Researcher: The target is a DUF6673 domain-containing protein from Ruminococcus, possibly just one domain of it. The site is mostly helical and rich in acidic residues, and the binder is an antibody Fv.

Target: MSQKKWQINGKEFELDLTDADAVERYENAFEDMTDAEKLIPKDGKASERIRACCSLFEKLFDTIFGEGTSEQIFEGVPTSISAYEEIYLSFLDFAQAQFEADAKQRSARLAKYTPNRKQRRAKKK

Starting design: VH: QVQLVQSGAEVKKPGASVKVSCKAFGYTHKYDLLHWVRQAPGQGLEWVGWIYPRYGYTRYAQKFQGRVTMTRDTSISTAYMELSRLRSDDTAVYYCARFDHRRRGPMPFYWGQGTMVTVSS VL: DIQMTQSPSSVSASVGDRVTIACQASQSIEYYLNWYQQRPGKAPQLLIYKAYRLQSGVPSRFSGSGSGTDFTLTINSLQPEDFATYYCQQMDDDSFTFGGGTKLEIK

Folding the sequences together gives this model.
């Protein structure tokens, strides 16, 4: 079984990416973040751009895990692009690892029902 | 659940400025933009701009660049739109509205009651 | 800013008719288009978002279609309460511009 709990800053957040409702929240959150990038100020104060960028991550996690969750995730974290990006990358690693582990486990379960399977070609575009 | 209440009607002379307020009552989603939209008598809807209340940054329609300023005071849940160098063709009802443009679920959608601004000599 | 062109500017129809209203964007806005209904003296009400999704409480006789630059609002079996003005609004970039409106009048 893949790890369903993301651990960050001494806290734990559950997300099961084999669950259709959870995947929908995940997909919607990334779509919203891509769209919100269009709203980041292109000119003006750098501090405003930093806050706008950090707000994208806050909205992302509230969409995935529920309202108020970003306040817990970023508790005690300075409003810094690099600090927020590190947390975001930790989440991306968790999600990727879950997708890979679940795909591998599913493939292994199905393989016992395919007694005469041919070797898959190692590479095919 | 959310109500947007705007300031009262204004009568102004050409060249003056007007500042319209929009106060939110009830829970508002902290990532939603606040839009300003106007409608001249017998005319269509015209987007003026938006403010992101969480951090105060704005975007204005090209037509209003240099004449409009949008601000907010988060301590009293109130947003403001100021339009300067008024002309008679600025006569319109001015609305504030809250909505998110890219949600998959039911879109939260709230409009204020409108503020009539009349510009006459 | 993205320009939105709406046609026709007005249409006369009878209760029970099917009406189609068109909206064209000056560049692709994918599916990021809203439709609004406005009754005289009232603020606009959202009918459809993301081109084809009905807002909560909107009757199923309303439907939206299209993508890219060309969009259509269809009202099947018109009811007396449907005589209003209809607006499209693009939601793709940060400028949120409206179409010029279509007034639907009783014949």
């Amino acid at each position: 079984m893949s790890q369903k709990k993301w651990q960050i800053n001494g806290k734990e957040f559950e997300l099961d990416l084999t669950d259709a409702d959870a995947v929908e929240r995940y997909e919607n959150a990334f779509e919203d973040m891509t769209d919100a990038e269009k709203l980041i100020p292109k000119d003006g104060k750098a501090s405003e751009r930093i806050r706008a960028c950090c707000s994208l991550f806050e909205k992302l996690f509230d969409t995935i895990f529920g309202e108020g969750t970003s306040e817990q995730i970023f508790e005690g974290v300075p409003t810094s692009i690099s600090a927020y990006e590190e947390i975001y990358l930790s989440f991306l690693d968790f999600a990727q690892a879950q997708f890979e582990a679940d795909a591998k486990q599913r493939s292994a379960r199905l393989a016992k029902y395919t007694p005469n399977r041919k070797q898959r070609r190692a590479k095919k575009k | 659940q959310v109500q947007l209440v705007q300031s009262g009607a204004e009568v102004k002379k050409p060249g003056a400025s007007v500042k319209v307020s929009c106060k939110a009552f009830g829970y508002t989603h902290k990532y939603d933009l606040l839009h300003w939209v106007r409608q001249a008598p017998g005319q269509g809807l015209e987007w003026v701009g938006w403010i992101y209340p969480r951090y105060g940054y704005t975007r204005y329609a090209q037509k209003f660049q240099g004449r409009v300023t949008m601000t907010r005071d988060t301590s009293i849940s109130t947003a403001y739109m100021e339009l300067s160098r008024l002309r008679s063709d600025d006569t319109a009802v001015y609305y504030c509205a809250r909505f998110d443009h890219r949600r998959r679920g039911p879109m939260p959608f709230y409009w204020g009651q409108g503020t009539m601004v009349t510009v006459s000599s | 800013d993205i320009q939105m062109t709406q046609s026709p500017s007005s249409v006369s129809a009878s209760v029970g008719d099917r009406v189609t209203i068109a909206c064209q964007a000056s560049q692709s806005i994918e599916y990021y288009l809203n439709w609004y209904q406005q009754r005289p003296g009232k603020a606009p009400q959202l009918l459809i978002y993301k081109a084809y999704r009905l807002q909560s409480g909107v009757p199923s006789r309303f439907s939206g279609s299209g993508s890219g630059t060309d969009f259509t609002l269809t009202i099947n079996s018109l009811q007396p309460e449907d005589f209003a003005t209809y607006y499209c609004q693009q939601m793709d970039d940060d400028s949120f511009t409206f179409g010029g409106g279509t007034k639907l009048e009783i014949k």

Modeller: All structures and binding changes here are computed predictions, not observations. H: and L: mark the binder's heavy and light chains, target residues have no prefix, and numbering is sequential along each chain. Each variant is compared with the parent, the best design so far.

Researcher: H:H101 in CDR-H3 only grazes L39. Should H:H101F bind worse than the parent?

Modeller: Yes, it is predicted to bind worse. No reliable pose emerges, so the contacts cannot say why.

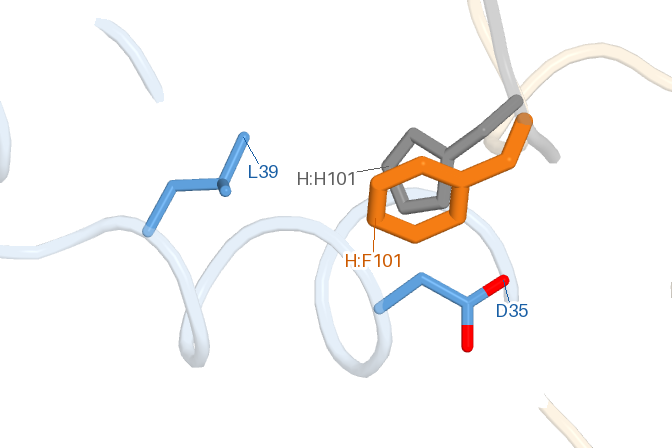
H:H101F near D35 and L39, with the old side chain gray, the new one orange and target residues blue. Throughout, dashed lines are the polar contacts of just the one model drawn; a bond that most other predictions lack is treated as absent in the text.

Researcher: L:D94 in CDR-L3 brushes K38 and L39. Does L:D94A give the target a stronger partner?

Modeller: Yes, a stronger one is predicted, and it becomes the parent. Alanine packs against L39, and H:R104 gains a salt bridge to D32. A methyl group probably suits the leucine better than a carboxylate does.

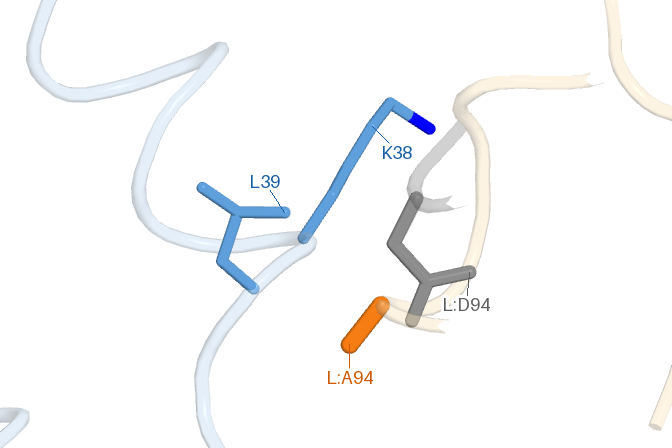
L:D94A beside K38 and L39.

Researcher: In CDR-H2, H:Y55 lies against R51, S55 and E58, hydrogen-bonding to E58, while H:Y57 rests on E48 and A52. Is H:Y55G with H:Y57N likely to hurt?

Modeller: Yes, predicted binding falls sharply, with no dependable pose. Losing both rings plausibly strips away packing, though neither edit is isolated.

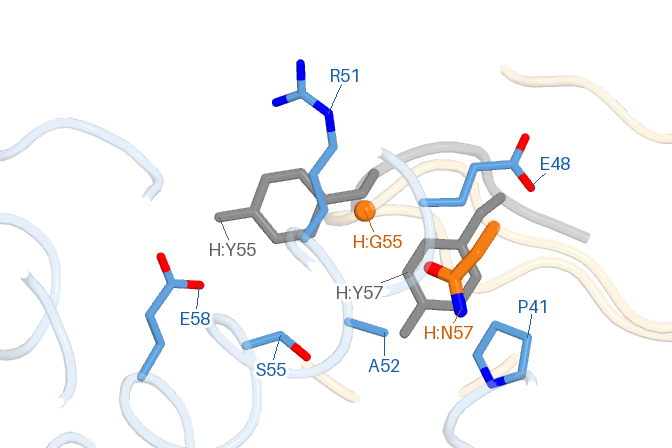
H:Y55G and H:Y57N among E48, R51, A52, S55 and E58.

Researcher: H:R104 hydrogen-bonds to N28 and pairs with D32, and L:D92 pairs with K38. Should H:R104G with L:D92K bind worse?

Modeller: Yes, far worse in the prediction, and its placement is uncertain. Removing both salt bridges and putting a positive charge near K38 could explain that.

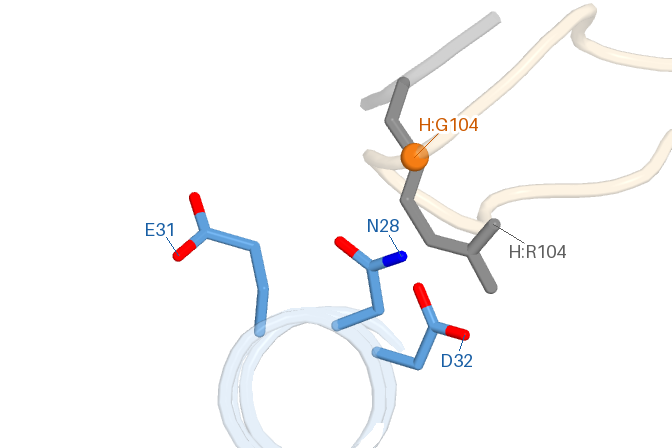
H:R104G near N28, E31 and D32.

Researcher: H:R54 forms a salt bridge with E58, and H:R103 holds D35 by charge, packing and a backbone hydrogen bond. Does H:R54Y with H:R103G make a stronger partner?

Modeller: No, a weaker one is expected. The pose is unresolved, but lost charge pairing is a possible cause.

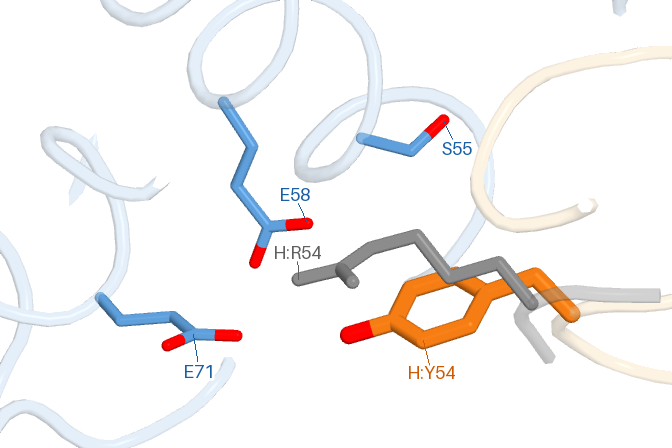
H:R54Y near S55, E58 and E71.

Researcher: H:R102 skims D32 and D35, L:Y32 hydrogen-bonds to D35 and leans on K38, and L:D93 has no lasting contact. Are H:R102K, L:Y32L and L:D93Q together likely to hurt?

Modeller: Yes, the model predicts a large loss and settles on no pose. Leucine cannot make the tyrosine's hydrogen bond, though any of the edits may contribute.

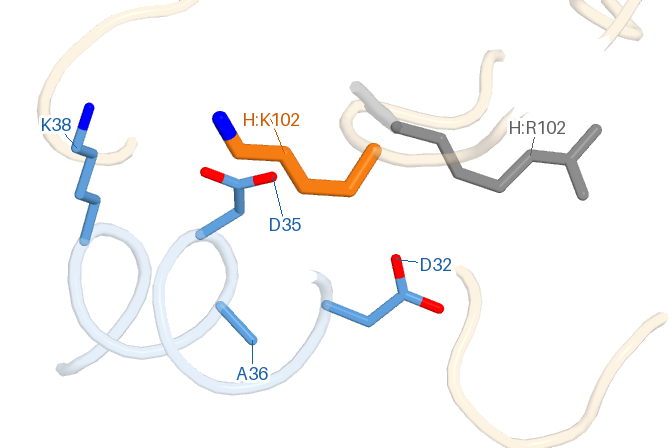
H:R102K near D32, D35, A36 and K38.

Researcher: H:Y31 in CDR-H1 sits against E58, K59 and D62, hydrogen-bonding to D62, S70 and the E58 backbone. H:Y55 still meets R51, S55 and E58. Should H:Y31I with H:Y55S bind worse?

Modeller: Yes, far worse by prediction, without a clear pose. Presumably these smaller residues cannot both pack broadly and reach the hydrogen-bond partners.

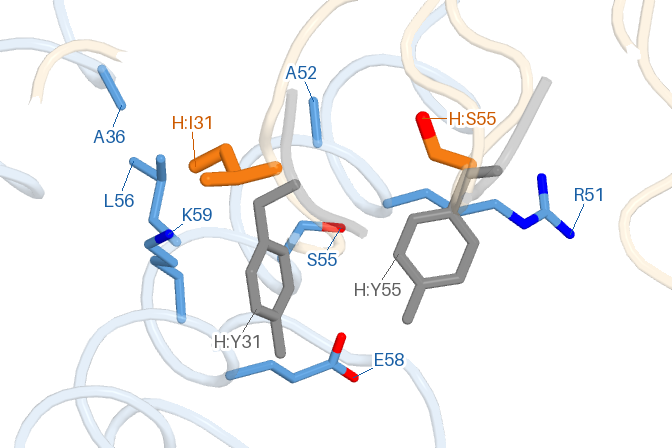
H:Y31I and H:Y55S with R51, S55, E58 and K59.

Researcher: H:Y52 in CDR-H2 touches S55 and hydrogen-bonds to it. Does H:Y52I give a stronger partner?

Modeller: No, a far weaker one is predicted. Its contacts are uncertain, but this lone edit suggests that the ring, the hydroxyl or both matter at S55.

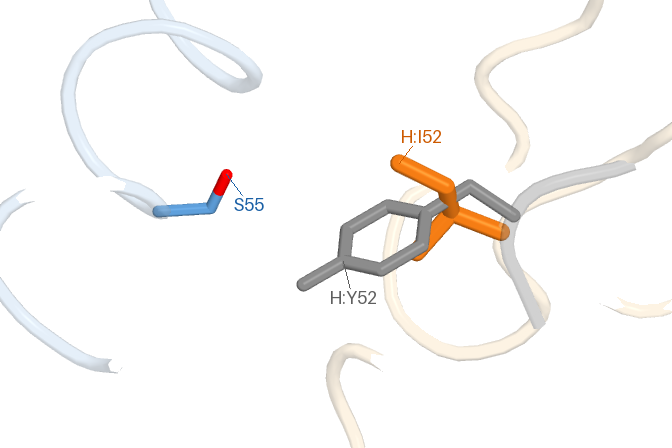
H:Y52I beside S55.

Researcher: H:W50 just reaches L39, H:R102 skims D32 and D35, and H:R104 holds N28 and D32. Is combining H:W50M, H:R102H and H:R104Q likely to hurt?

Modeller: Yes, modelled binding is far poorer, with no trustworthy pose. Both variants that replace H:R104 fare badly, hinting that its charge suits this acidic stretch, but neither isolates it.

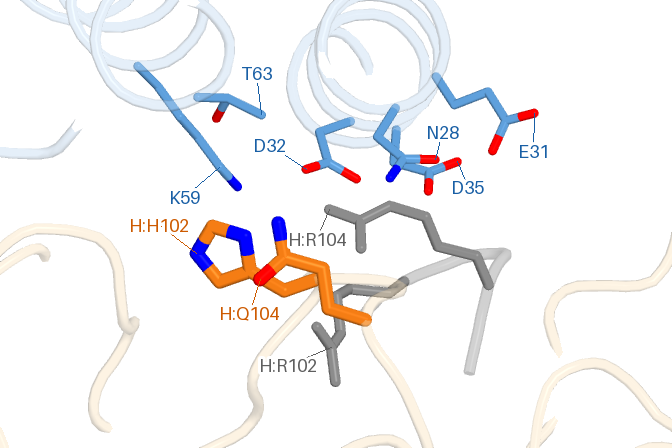
H:R104Q and H:R102H laid onto the parent's pose, near N28, E31, D32 and D35.

Researcher: H:Y57 rests on E48 and A52, and H:R103 grips D35. Should H:Y57I with H:R103G bind worse?

Modeller: No, it is predicted to bind better, and both edits carry forward. H:I57 keeps the E48 contact, and H:G103 makes a backbone hydrogen bond to D32. H:W50 now packs against P41 and H:R59 pairs with D43, while H:Y55 loses S55 and H:R104 loses N28. Glycine's flexibility may let the interface resettle. H:R103G also accompanies the earlier loss with H:R54Y, which casts suspicion on that edit.

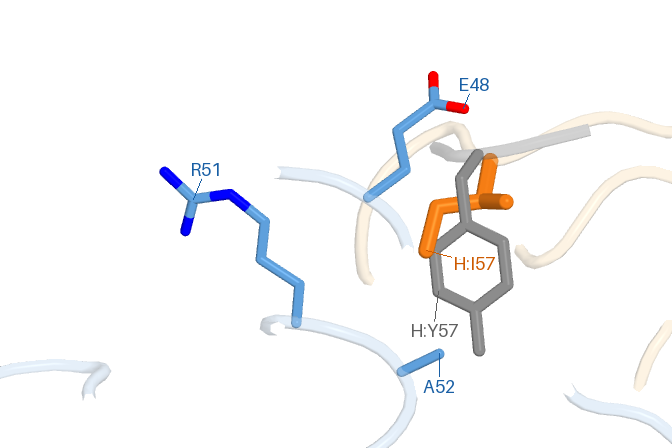
H:Y57I near E48, R51 and A52.

Researcher: H:H101 now lies against D35 and L39, and L:D92 still pairs with K38. Does H:H101F with L:D92N give a stronger partner?

Modeller: Yes, computed binding improves, making this the parent. H:F101 keeps that packing and adds a backbone hydrogen bond to K59, while L:N92 only brushes K38. Since H:H101F alone does worse in the starting design, the gain may depend on L:D92N or the intervening edits.

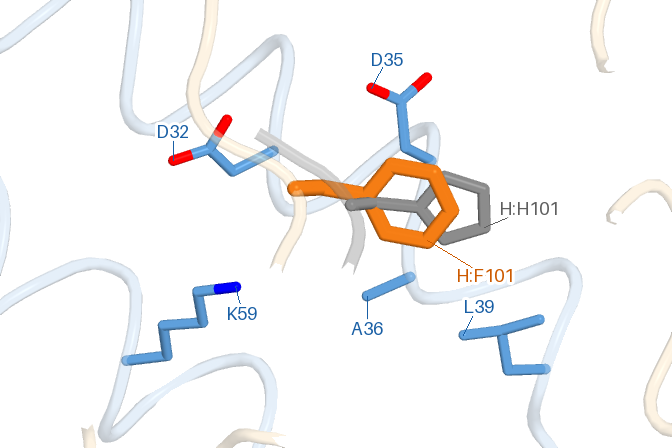
H:H101F among D35, L39 and K59.

Researcher: H:K30 bridges to D62 and E71, H:Y31 engages E58, K59, D62 and S70, and H:I57 touches E48. Are H:K30T, H:Y31R and H:I57N together likely to hurt?

Modeller: Yes, a steep drop is predicted, with no settled pose. The new arginine apparently cannot make up for the lost salt bridges and packing, even among acids.

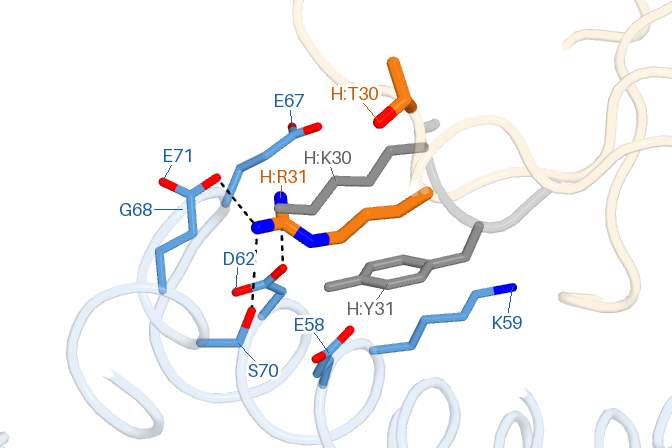
H:Y31R and H:K30T near E58, K59, D62, S70 and E71.

Researcher: H:Y27 packs and hydrogen-bonds with E67, H:R59 now only grazes P41 and D43, and H:F101 contacts D35, L39 and K59. Should the variant with H:Y27R, H:R59S and H:F101L bind worse?

Modeller: No, about the same is expected, so the parent stays. H:R27 and H:S59 make no stable contact, H:L101 keeps only D35, and H:I57 gains A52. The lost contacts may be dispensable, or the effects may cancel.

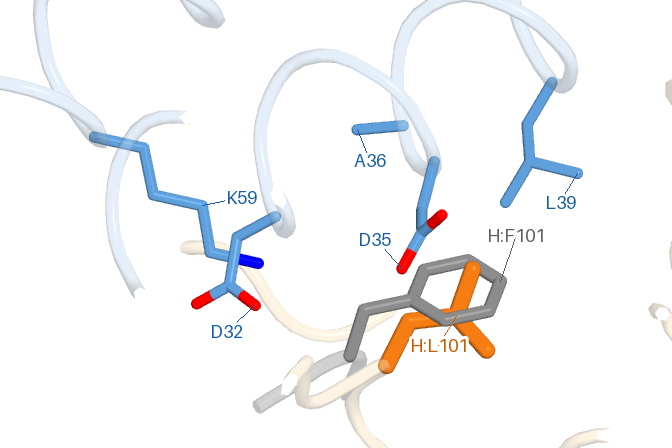
H:F101L near D35, L39 and K59.

Researcher: H:Y31 still packs with E58, K59 and D62 and hydrogen-bonds to D62 and S70. Does H:Y31Q alone make a stronger partner?

Modeller: No, a far weaker one in the model. Glutamine touches E58 and K59 and bonds to D62, but loses the D62 packing and S70 bond. H:Y52 also loses its S55 bond, though H:Y55 gains one to E58. Tyrosine's rigid ring and reach probably matter, consistent with the isoleucine and arginine variants.

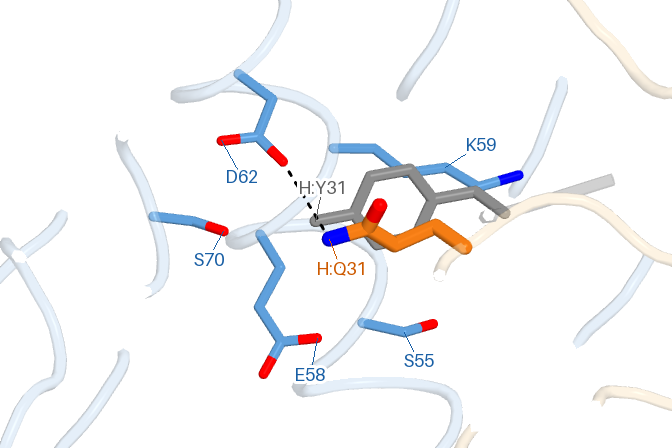
H:Y31Q with E58, K59, D62 and S70.

Researcher: H:L33 scarcely meets L39, H:F99 has no consistent contact, and H:D100 pairs with K59. Are H:L33Y, H:F99L and H:D100S together likely to hurt?

Modeller: No, they are predicted to help, and all carry forward. H:Y33 packs against L39, H:L99 still lacks steady contact, and H:S100 only grazes K59. H:Y55 gains a bond to E58, and H:I57 reaches A52. Better packing may outweigh both the lost salt bridge and H:R102's new proximity to the like-charged K59, but no edit can take sole credit.

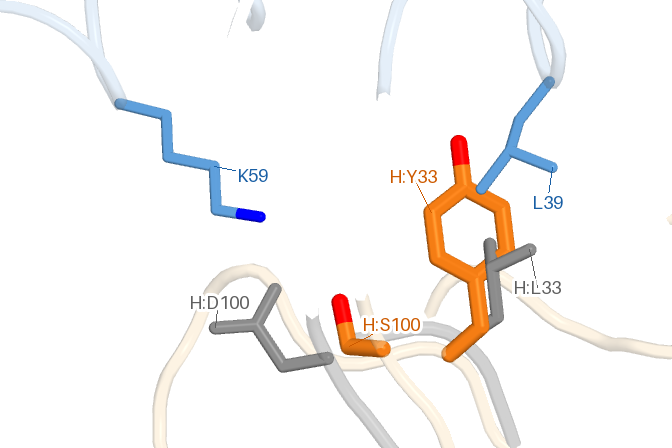
H:L33Y and H:D100S near L39 and K59.

Researcher: Which design is best overall?

Modeller: The one carrying L:D94A, H:Y57I, H:R103G, H:H101F, L:D92N, H:L33Y, H:F99L and H:D100S. It is predicted to bind far better than the start, with a confidently modelled interface.

Final design: VH: QVQLVQSGAEVKKPGASVKVSCKAFGYTHKYDYLHWVRQAPGQGLEWVGWIYPRYGITRYAQKFQGRVTMTRDTSISTAYMELSRLRSDDTAVYYCARLSFRGRGPMPFYWGQGTMVTVSS VL: DIQMTQSPSSVSASVGDRVTIACQASQSIEYYLNWYQQRPGKAPQLLIYKAYRLQSGVPSRFSGSGSGTDFTLTINSLQPEDFATYYCQQMNDASFTFGGGTKLEIK

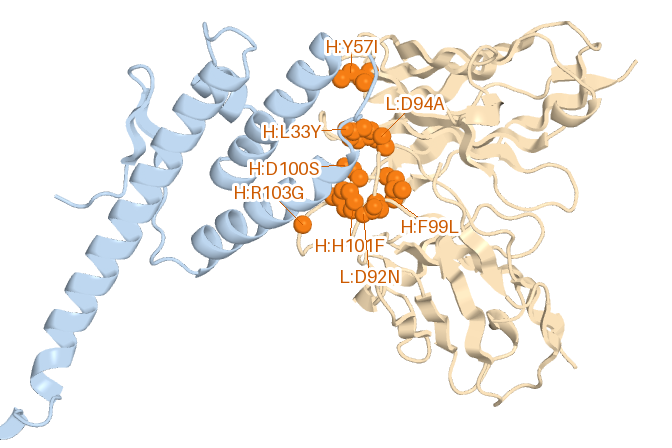
The final complex, with the target pale blue, the binder pale orange and side chains that differ from the start as orange spheres.

Researcher: What does this target want from a binder?

Modeller: The predictions most clearly favor tyrosines that both pack and hydrogen-bond: H:Y31 at D62 and S70, and H:Y52 at S55. Combined edits suggest the same for H:Y55 and L:Y32. They also favor positive side chains facing acids: H:K30 at D62 and E71, H:R54 at E58, and H:R104 at E27 and E31. Around L39 they lean toward nonpolar or aromatic residues, such as L:A94, L:F96, H:Y33 and, depending on context, H:F101.

They argue against shrinking those anchoring tyrosines or stripping those charges, and possibly against asparagine at H:57 or lysine opposite K38. Not every salt bridge needs keeping, since those of H:R103, L:D92 and H:D100 all disappear in variants predicted to bind better.